Client: The target is the endoribonuclease YbeY from Gammaproteobacteria: MTAAASELERLDLDVQYALEPCPGLPDEARFQRWVLAALDGAGHPGEAALALRLVAEEEGRALNHAWRGKDYPTNVLSFPFEQPPGLDTPLPELGDLVVCAPVVAREAREQGKAEADHWAHLVVHGVLHLLGHDHQNDAEADVMEDLERRVLADLGIADPYRDDEQ

The starting nanobody, numbered sequentially like the target, is: QVQLQESGGGLVQAGGSLRLSCAASGSISLILGQGWYRQAPGKQRELVAAIRSFGRIGYANSVKGRFTISRDNAANTVYLQMNSLKPEDTAVYYCNVRPSGEVPPSESYWGQGTQVTVSS

Structure prediction before any mutation:
């Protein structure tokens, strides 16, 4: 067993490409790396399971409307998992993420970022959000941004907040 | 408002099979999760199987390999195929639906329950 095979066994990531193929979409291996990095950076070394659904603007808009009441596509939606009552051991489920690929591409162009780096940032951000819901819905923006910077640095990705200074 | 119609319970001998159905109707824009719970006499209600809006499935350890949850999105119906039934599976089985919107626990909807009795 290689170390990479062991890491994949603790993460059950279901990547769903719910859109027409287009250039710039990350492959499943990149998504797995990014999710694992976020889990490690947040101190969550155990088993984890989630779906990561990539959507086009129409589905992204519909989901944002149904989930948040907003009639526009947003970059990432988080659907936290609530543990059912009566289990001896919590399920490894974290929840689900939906990422609207056209929004990611547009934001990367507008912000002058490499599209792959923007993907990584949004996936890491979404995973950290799911983990905060599991422990307590109390996300301090500064703390979360610092954790994101550290996780992305470990992935070799430039600080998304420093480069923009926005 | 969401209405749930459960069916498929009954009496079966150990080793037998049953298929439960739960049809959801009403004003539903997005279902975040659907599942089956059960409650045996004198015990707390516990998860049996759940399916999320994007298809991820969870099972209680006691039913893995014997029970299968599935969903028919066109009919807004979730199914629980229960094979190799044991007397300890005897319980009232409840359907649960978590529709979209704000996420307080009070927004979950429960069916009235269907009795499953497994004789030895």
């Amino acid at each position: 067993m290689t170390a990479a095979a062991s890491e994949l066994e603790r993460l059950d990531l279901d990547v769903q490409y719910a859109l027409e193929p287009c250039p710039g979409l990350p492959d499943e291996a990149r998504f797995q790396r990014w999710v694992l990095a976020a889990l490690d950076g947040a101190g969550h070394p155990g088993e984890a399971a989630l779906a990561l659904r990539l959507v086009a603007e129409e589905e992204g808009r519909a989901l944002n409307h149904a989930w948040r009441g907003k009639d526009y596509p947003t970059n990432v939606l988080s659907f936290p998992f609530e543990q059912p009552p009566g289990l001896d051991t919590p399920l490894p489920e974290l929840g689900d993420l939906v990422v609207c690929a056209p929004v990611v591409a547009r934001e990367a162009r507008e912000q002058g970022k490499a599209e792959a780096d923007h993907w990584a940032h949004l996936v890491v951000h979404g995973v950290l959000h799911l983990l905060g819901h599991d422990h307590q819905n109390d996300a301090e923006a500064d703390v979360m941004e610092d954790l994101e910077r550290r996780v992305l640095a470990d992935l070799g990705i430039a600080d998304p907040y420093r480069d923009d200074e926005q | 408002q969401v209405q749930l119609q459960e069916s498929g319970g009954g009496l079966v001998q150990a080793g037998g099979s049953l298929r439960l159905s739960c049809a959801a109707s009403g004003s539903i824009s997005l279902i975040l999760g659907q599942g089956w719970y059960r409650q045996a006499p004198g015990k707390q209600r516990e998860l049996v199987a759940a399916i999320r809006s994007f298809g991820r499935i969870g099972y209680a350890n006691s039913v893995k390999g014997r029970f299968t949850i599935s969903r028919d999105n066109a009919a807004n119906t979730v199914y629980l195929q229960m094979n190799s039934l044991k007397p300890e599976d005897t319980a009232v089985y409840y359907c649960n639906v978590r529709p979209s919107g704000e996420v307080p626990p009070s927004e979950s909807y429960w069916g009235q329950g269907t009795q499953v009795t497994v004789s030895s």

Consultant: All structures and binding effects here are inferred by computation, not observed.

Client: Does the variant with L30N in CDR1 and I57L and Y59G in CDR2 enhance binding?

Consultant: No, it is predicted to reduce binding. Neither version settles into a reliable pose, so contacts cannot explain why. The starting design remains the baseline.

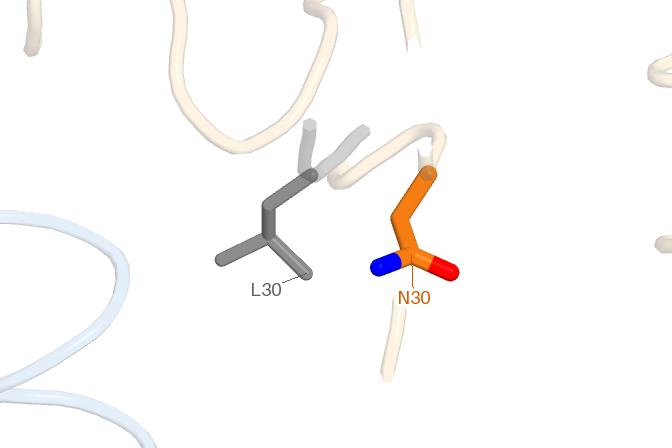
L30N, with the old binder overlaid on the new pose and no target residue near enough to draw; close-ups show old side chains gray, new ones orange and target residues blue. Each close-up shows one of several predicted models, with close polar atoms joined by dashes; the text goes by what most predictions agree on, which may be fewer bonds.

Client: Would G58I, in CDR2, make the binder better?

Consultant: Probably, yes, by a large margin. A credible pose appears, with Ile58 resting against the target's Phe81, Leu91 and Glu93. Glycine has no side chain to offer this partly hydrophobic patch, so isoleucine plausibly supplies an anchor. G58I joins the baseline.

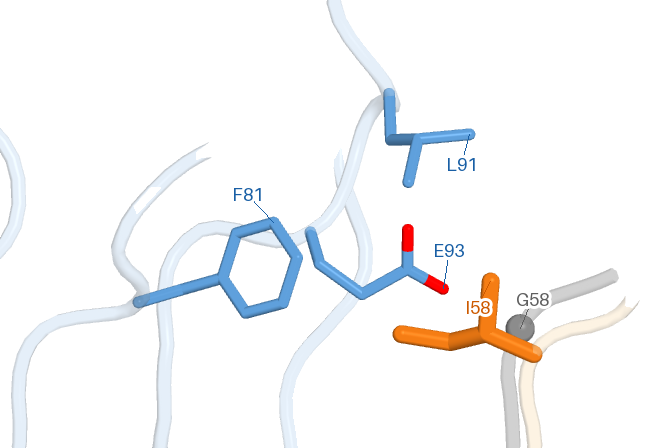
G58I beside target residues Phe81, Leu91 and Glu93.

Client: Do S29L, F54T and S100A together reduce affinity?

Consultant: Yes, predicted affinity falls sharply, and the pose becomes uncertain. In the baseline, CDR1's Ser29 grazes the target's Ala66, and CDR3's Ser100 lies against its Trp67. Phe54, in CDR2, makes a backbone hydrogen bond to target Gln16 and nestles among Arg53, Leu63, Phe79, Asp96 and Val98. Losing that ring is the likeliest cause, though the changes are not separated.

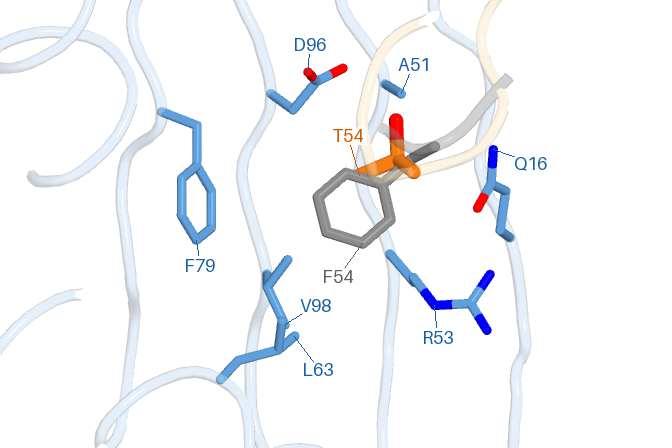
F54T among target residues including Gln16, Arg53, Leu63 and Phe79.

Client: Is binding better after S53F in CDR2 with E102G and S106P in CDR3, or not?

Consultant: Not better; it is predicted to be about unchanged. The binder's Ser53 has no stable contact, and phenylalanine there only brushes target Leu63. Glu102 leans on target Arg68, whereas Gly102 just reaches Trp67. Position 106 makes no lasting contact either way. The baseline stays.

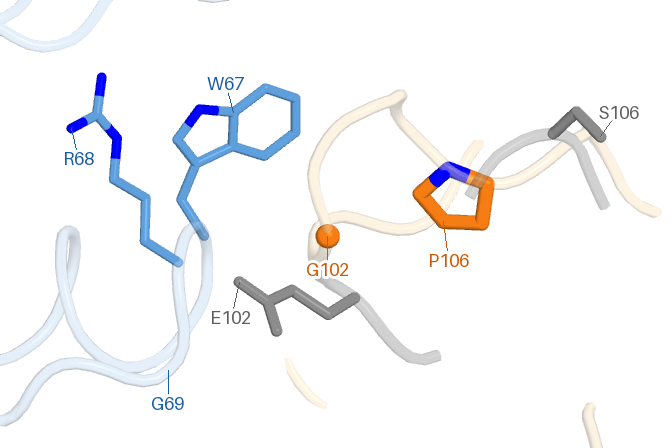
E102G and S106P near target residues Trp67, Arg68 and Gly69.

Client: Does R56Y, in CDR2, improve binding, or is it a liability?

Consultant: It's a serious liability in the predictions. Arg56 forms salt bridges with the target's Asp12 and Glu93 and lies along Leu50 and Ala51. With tyrosine, no dependable pose remains, presumably because a neutral ring cannot replace the positive charge between those acids.

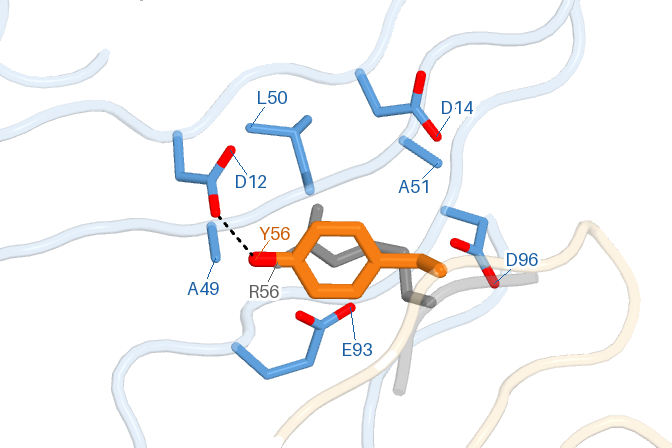
R56Y near target residues Asp12, Leu50, Ala51 and Glu93.

Client: Does the L32R variant, in CDR1, enhance binding?

Consultant: No, it is expected to reduce binding. Leu32 sits against the target's Trp67 and Phe79. Arginine keeps Trp67 and gains a salt bridge to Glu82, but gives up Phe79. Hydrophobic contact with both rings seems worth more than the new charge pair.

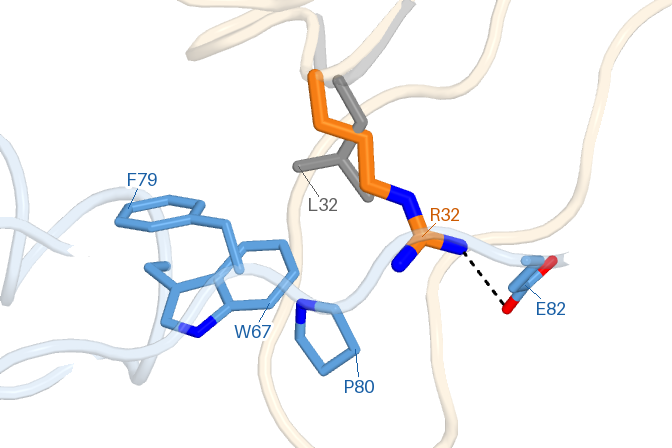
L32R with target residues Trp67, Phe79 and Glu82.

Client: Would R56E make the binder better?

Consultant: Probably not; it looks far worse, with no trustworthy pose. Glutamate would put a negative charge where arginine bridges the target's Asp12 and Glu93. Alongside the tyrosine result, this suggests the site needs a positive partner.

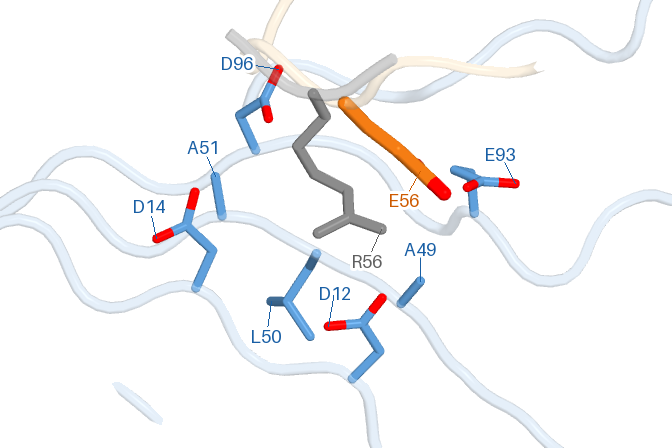
R56E overlaid on the baseline pose, near target residues Asp12, Asp14 and Glu93.

Client: Does G101F, in CDR3, reduce affinity?

Consultant: Yes, modelled affinity decreases. Phenylalanine, like glycine, only skims the target's Ala66 and Trp67, while the binder's Ile58 loses touch with target Leu91. The ring gains no packing and may constrain the loop, but the contacts do not settle the cause.

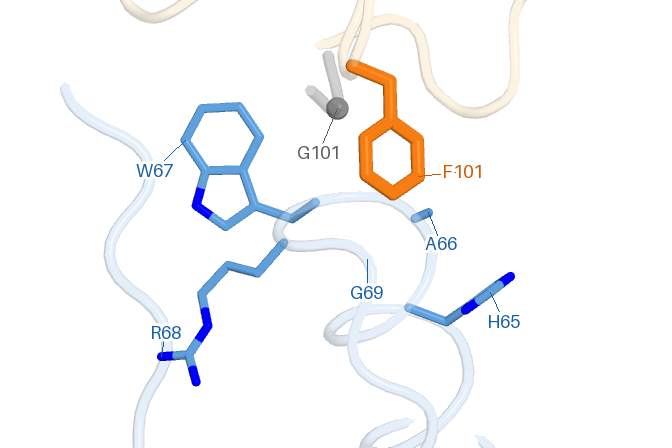
G101F near target residues Ala66 and Trp67.

Client: Is binding better after R52Y in CDR2 and R98Y in CDR3, or not?

Consultant: No, it is predicted to be much worse. Arg52 hydrogen-bonds to the backbone of target Phe79, rests on Phe81 and forms a salt bridge with Asp96; tyrosine keeps only Phe81. Arg98 pairs with target Glu82, while Tyr98 merely grazes Glu82 and Pro84. The binder's Ile58 also leaves Phe81. The lost charge pairs probably matter, though their shares are unknown.

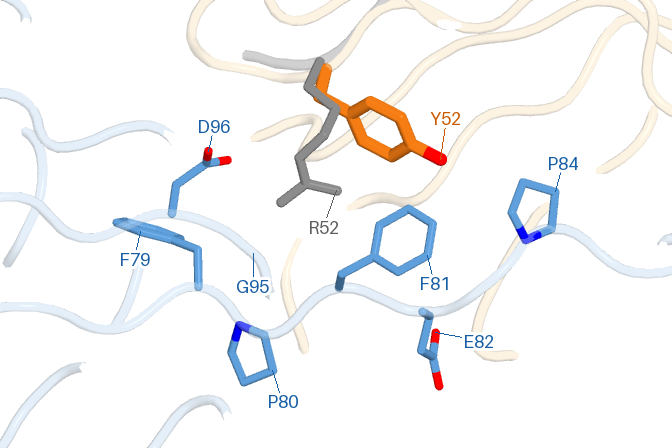
R52Y near target residues Phe79, Phe81 and Asp96.

Client: Does combining F54A, R98K and G101S improve binding, or is it a liability?

Consultant: It's a major predicted liability, leaving no convincing pose. Lysine retains the charge that Arg98 offers target Glu82, and Gly101 has little contact to lose. Alanine, however, removes the Phe54 ring from against target Leu63 and Phe79, making it the main suspect, though unproven.

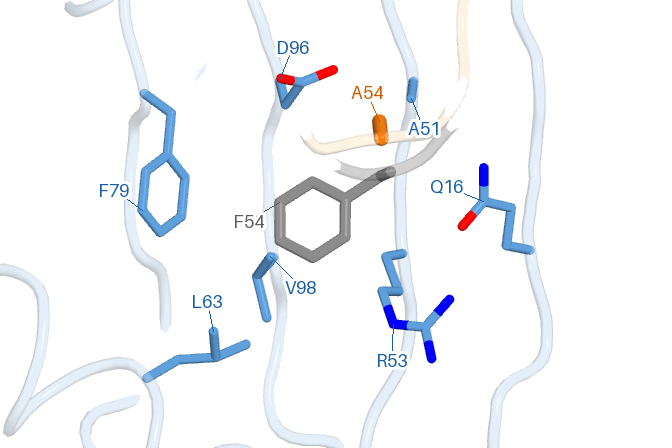
F54A overlaid on the baseline pose, among target residues including Leu63, Phe79 and Val98.

Client: Does the variant with F54T and G101N enhance binding?

Consultant: No, computed binding drops steeply. The pose shifts, and neither new residue holds a contact. The binder's Leu30 also loses target Leu63, and Ile58 loses Leu91. This fits Phe54 holding the nanobody in position, although Asn101 may contribute.

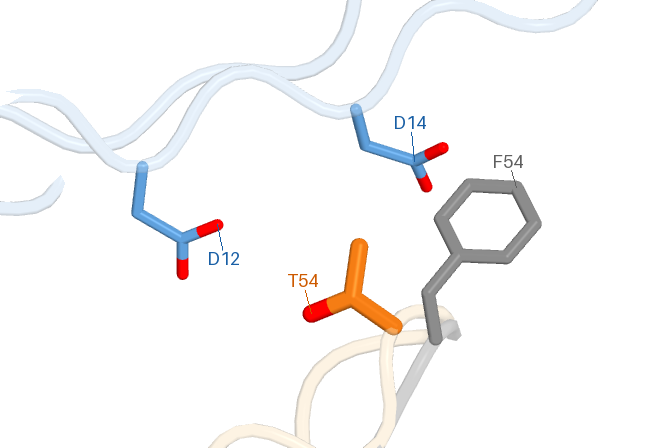
F54T near target residues Asp12 and Asp14, with the old binder overlaid on the new pose.

Client: Would F54M, I58L and S100I make the binder better?

Consultant: Probably not; it looks far worse. Met54 keeps the backbone bond to target Gln16 and contacts with Arg53, Asp96 and Val98, but trades Leu63 and Phe79 for Ala51. Leu58 keeps target Phe81 and Glu93 without Leu91, and Ile100 adds Ala66 to Trp67. All the new residues are hydrophobic, so shape seems to matter too, though no single change can be blamed.

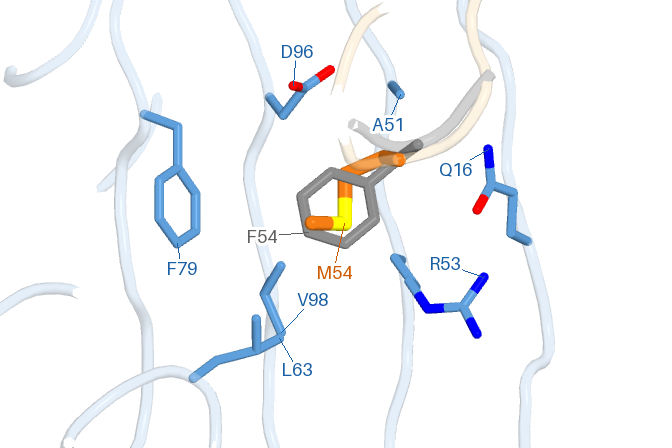
F54M among target residues including Gln16, Ala51, Leu63 and Phe79.

Client: Do E102G, P104G and P105R, all in CDR3, reduce affinity?

Consultant: No, predicted affinity increases greatly. Gly102 exchanges glutamate's contact with target Arg68 for a hydrogen bond to Gly69. Neither proline held a contact; now Gly104 and the unchanged Val103 hydrogen-bond to target Trp67, which Arg105 just brushes. These bonds all join backbone to backbone, and the gain comes despite Ile58 losing target Leu91.

Proline restricts the chain and lacks an amide hydrogen, so replacing it may free the loop to fit this helix end. The credit is shared, and all three changes enter the baseline.

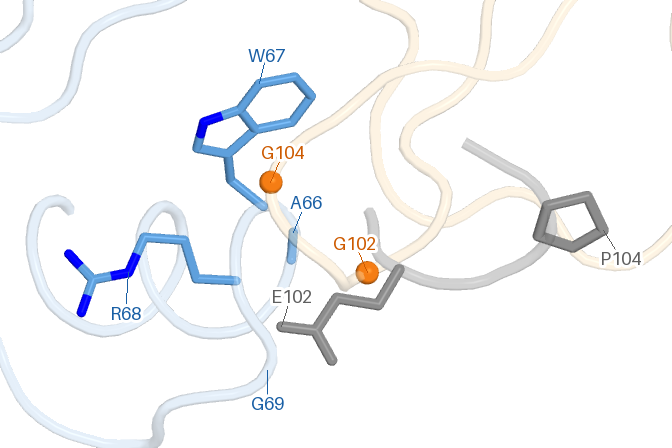
E102G and P104G beside target residues Trp67, Arg68 and Gly69.

Client: Is binding better after S53F alone on this baseline, or not?

Consultant: Not better; it looks about unchanged in the model. Phenylalanine again only brushes target Leu63, where serine has no stable contact. The binder's Tyr37 and Trp110 pick up target Leu87 and Pro84 respectively, while its Leu30 and Leu47 lose Leu63 and Pro84. These exchanges may cancel, and Ser53 stays.

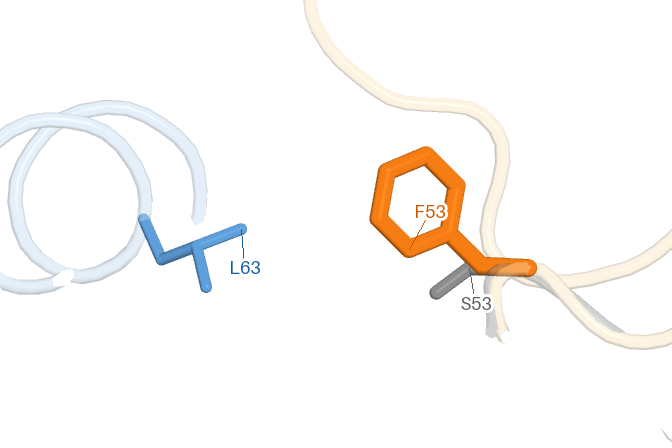
S53F near target residue Leu63.

Client: Does pairing L32V with G33E, in CDR1, improve binding, or is it a liability?

Consultant: It is predicted to improve binding. Valine preserves leucine's contacts with the target's Trp67 and Phe79. Glu33 lies against target Phe81, where glycine had no steady partner, and the binder's Arg52 gains a hydrogen bond to the backbone of target Pro80. The pair may seat the binder more snugly, and both changes are carried forward.

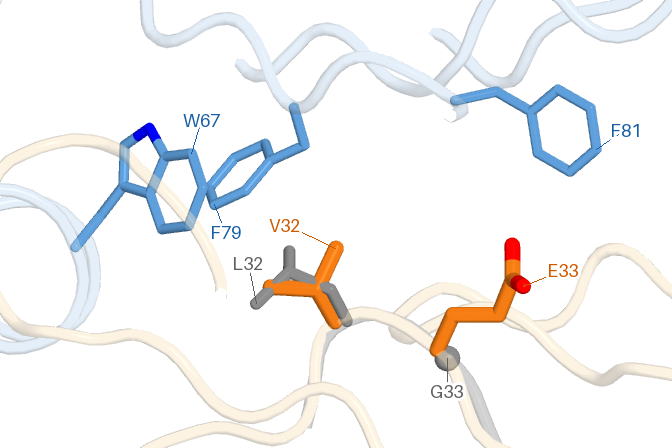
L32V and G33E with target residues Trp67, Phe79 and Phe81.

Client: Does the variant with L30M, G102L and S106T enhance binding?

Consultant: No, predicted binding is essentially unaltered. Met30 meets the target's Leu63, Ala66 and Phe79 as leucine does, and Thr106 rests on Trp67 as serine does. Leu102 loses the backbone bond to target Gly69, and Val103 loses its own to Trp67, so those particular bonds may be dispensable. The baseline stands.

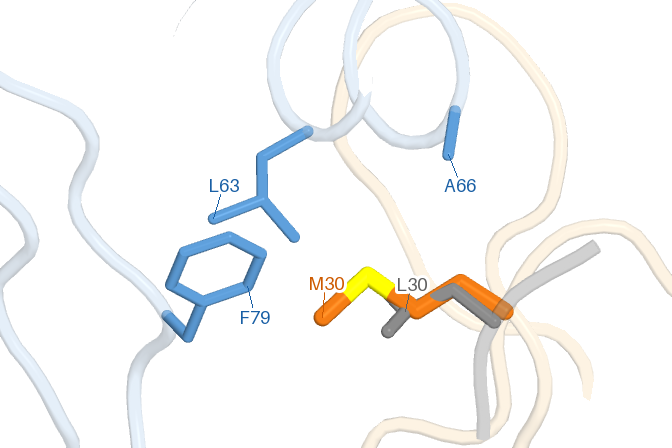
L30M against target residues Leu63, Ala66 and Phe79.

Client: Which design is best overall?

Consultant: The one carrying L32V, G33E, G58I, E102G, P104G and P105R. It has a confident modelled interface and is predicted to bind far better than the start: QVQLQESGGGLVQAGGSLRLSCAASGSISLIVEQGWYRQAPGKQRELVAAIRSFGRIIYANSVKGRFTISRDNAANTVYLQMNSLKPEDTAVYYCNVRPSGGVGRSESYWGQGTQVTVSS

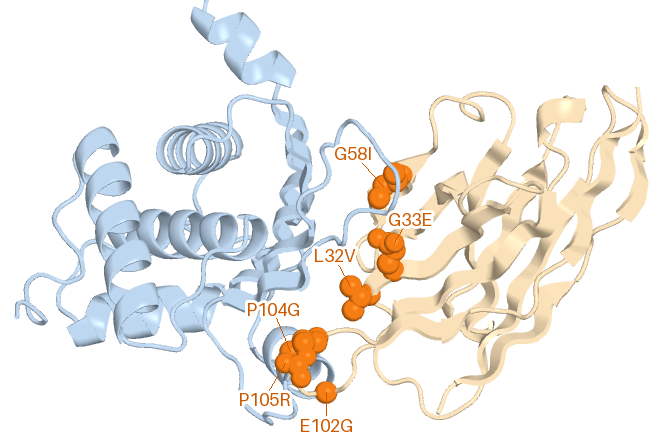
The whole final complex, with the target pale blue, the binder pale orange and side chains that differ from the start as orange spheres.

Client: What does this target want from a binder?

Consultant: The predictions favor a CDR2 with phenylalanine at 54 against the target's Leu63, Phe79 and Val98, and isoleucine at 58 against its Phe81. They favor arginines facing the target's acids: 56 toward Asp12 and Glu93 and, with less direct evidence, 52 toward Asp96 and 98 toward Glu82.

In CDR1, they favor hydrophobic residues at 30 and 32 around target Phe79, with Val32 accompanied by Glu33. In CDR3, they favor a flexible stretch, without prolines at 104 and 105, whose backbone can reach target Trp67.

They argue against a neutral ring or an acid at binder position 56, arginine at 32 and phenylalanine at 101, while phenylalanine at 53 adds little. Every variant replacing Phe54 is predicted to be far worse, though always alongside other changes.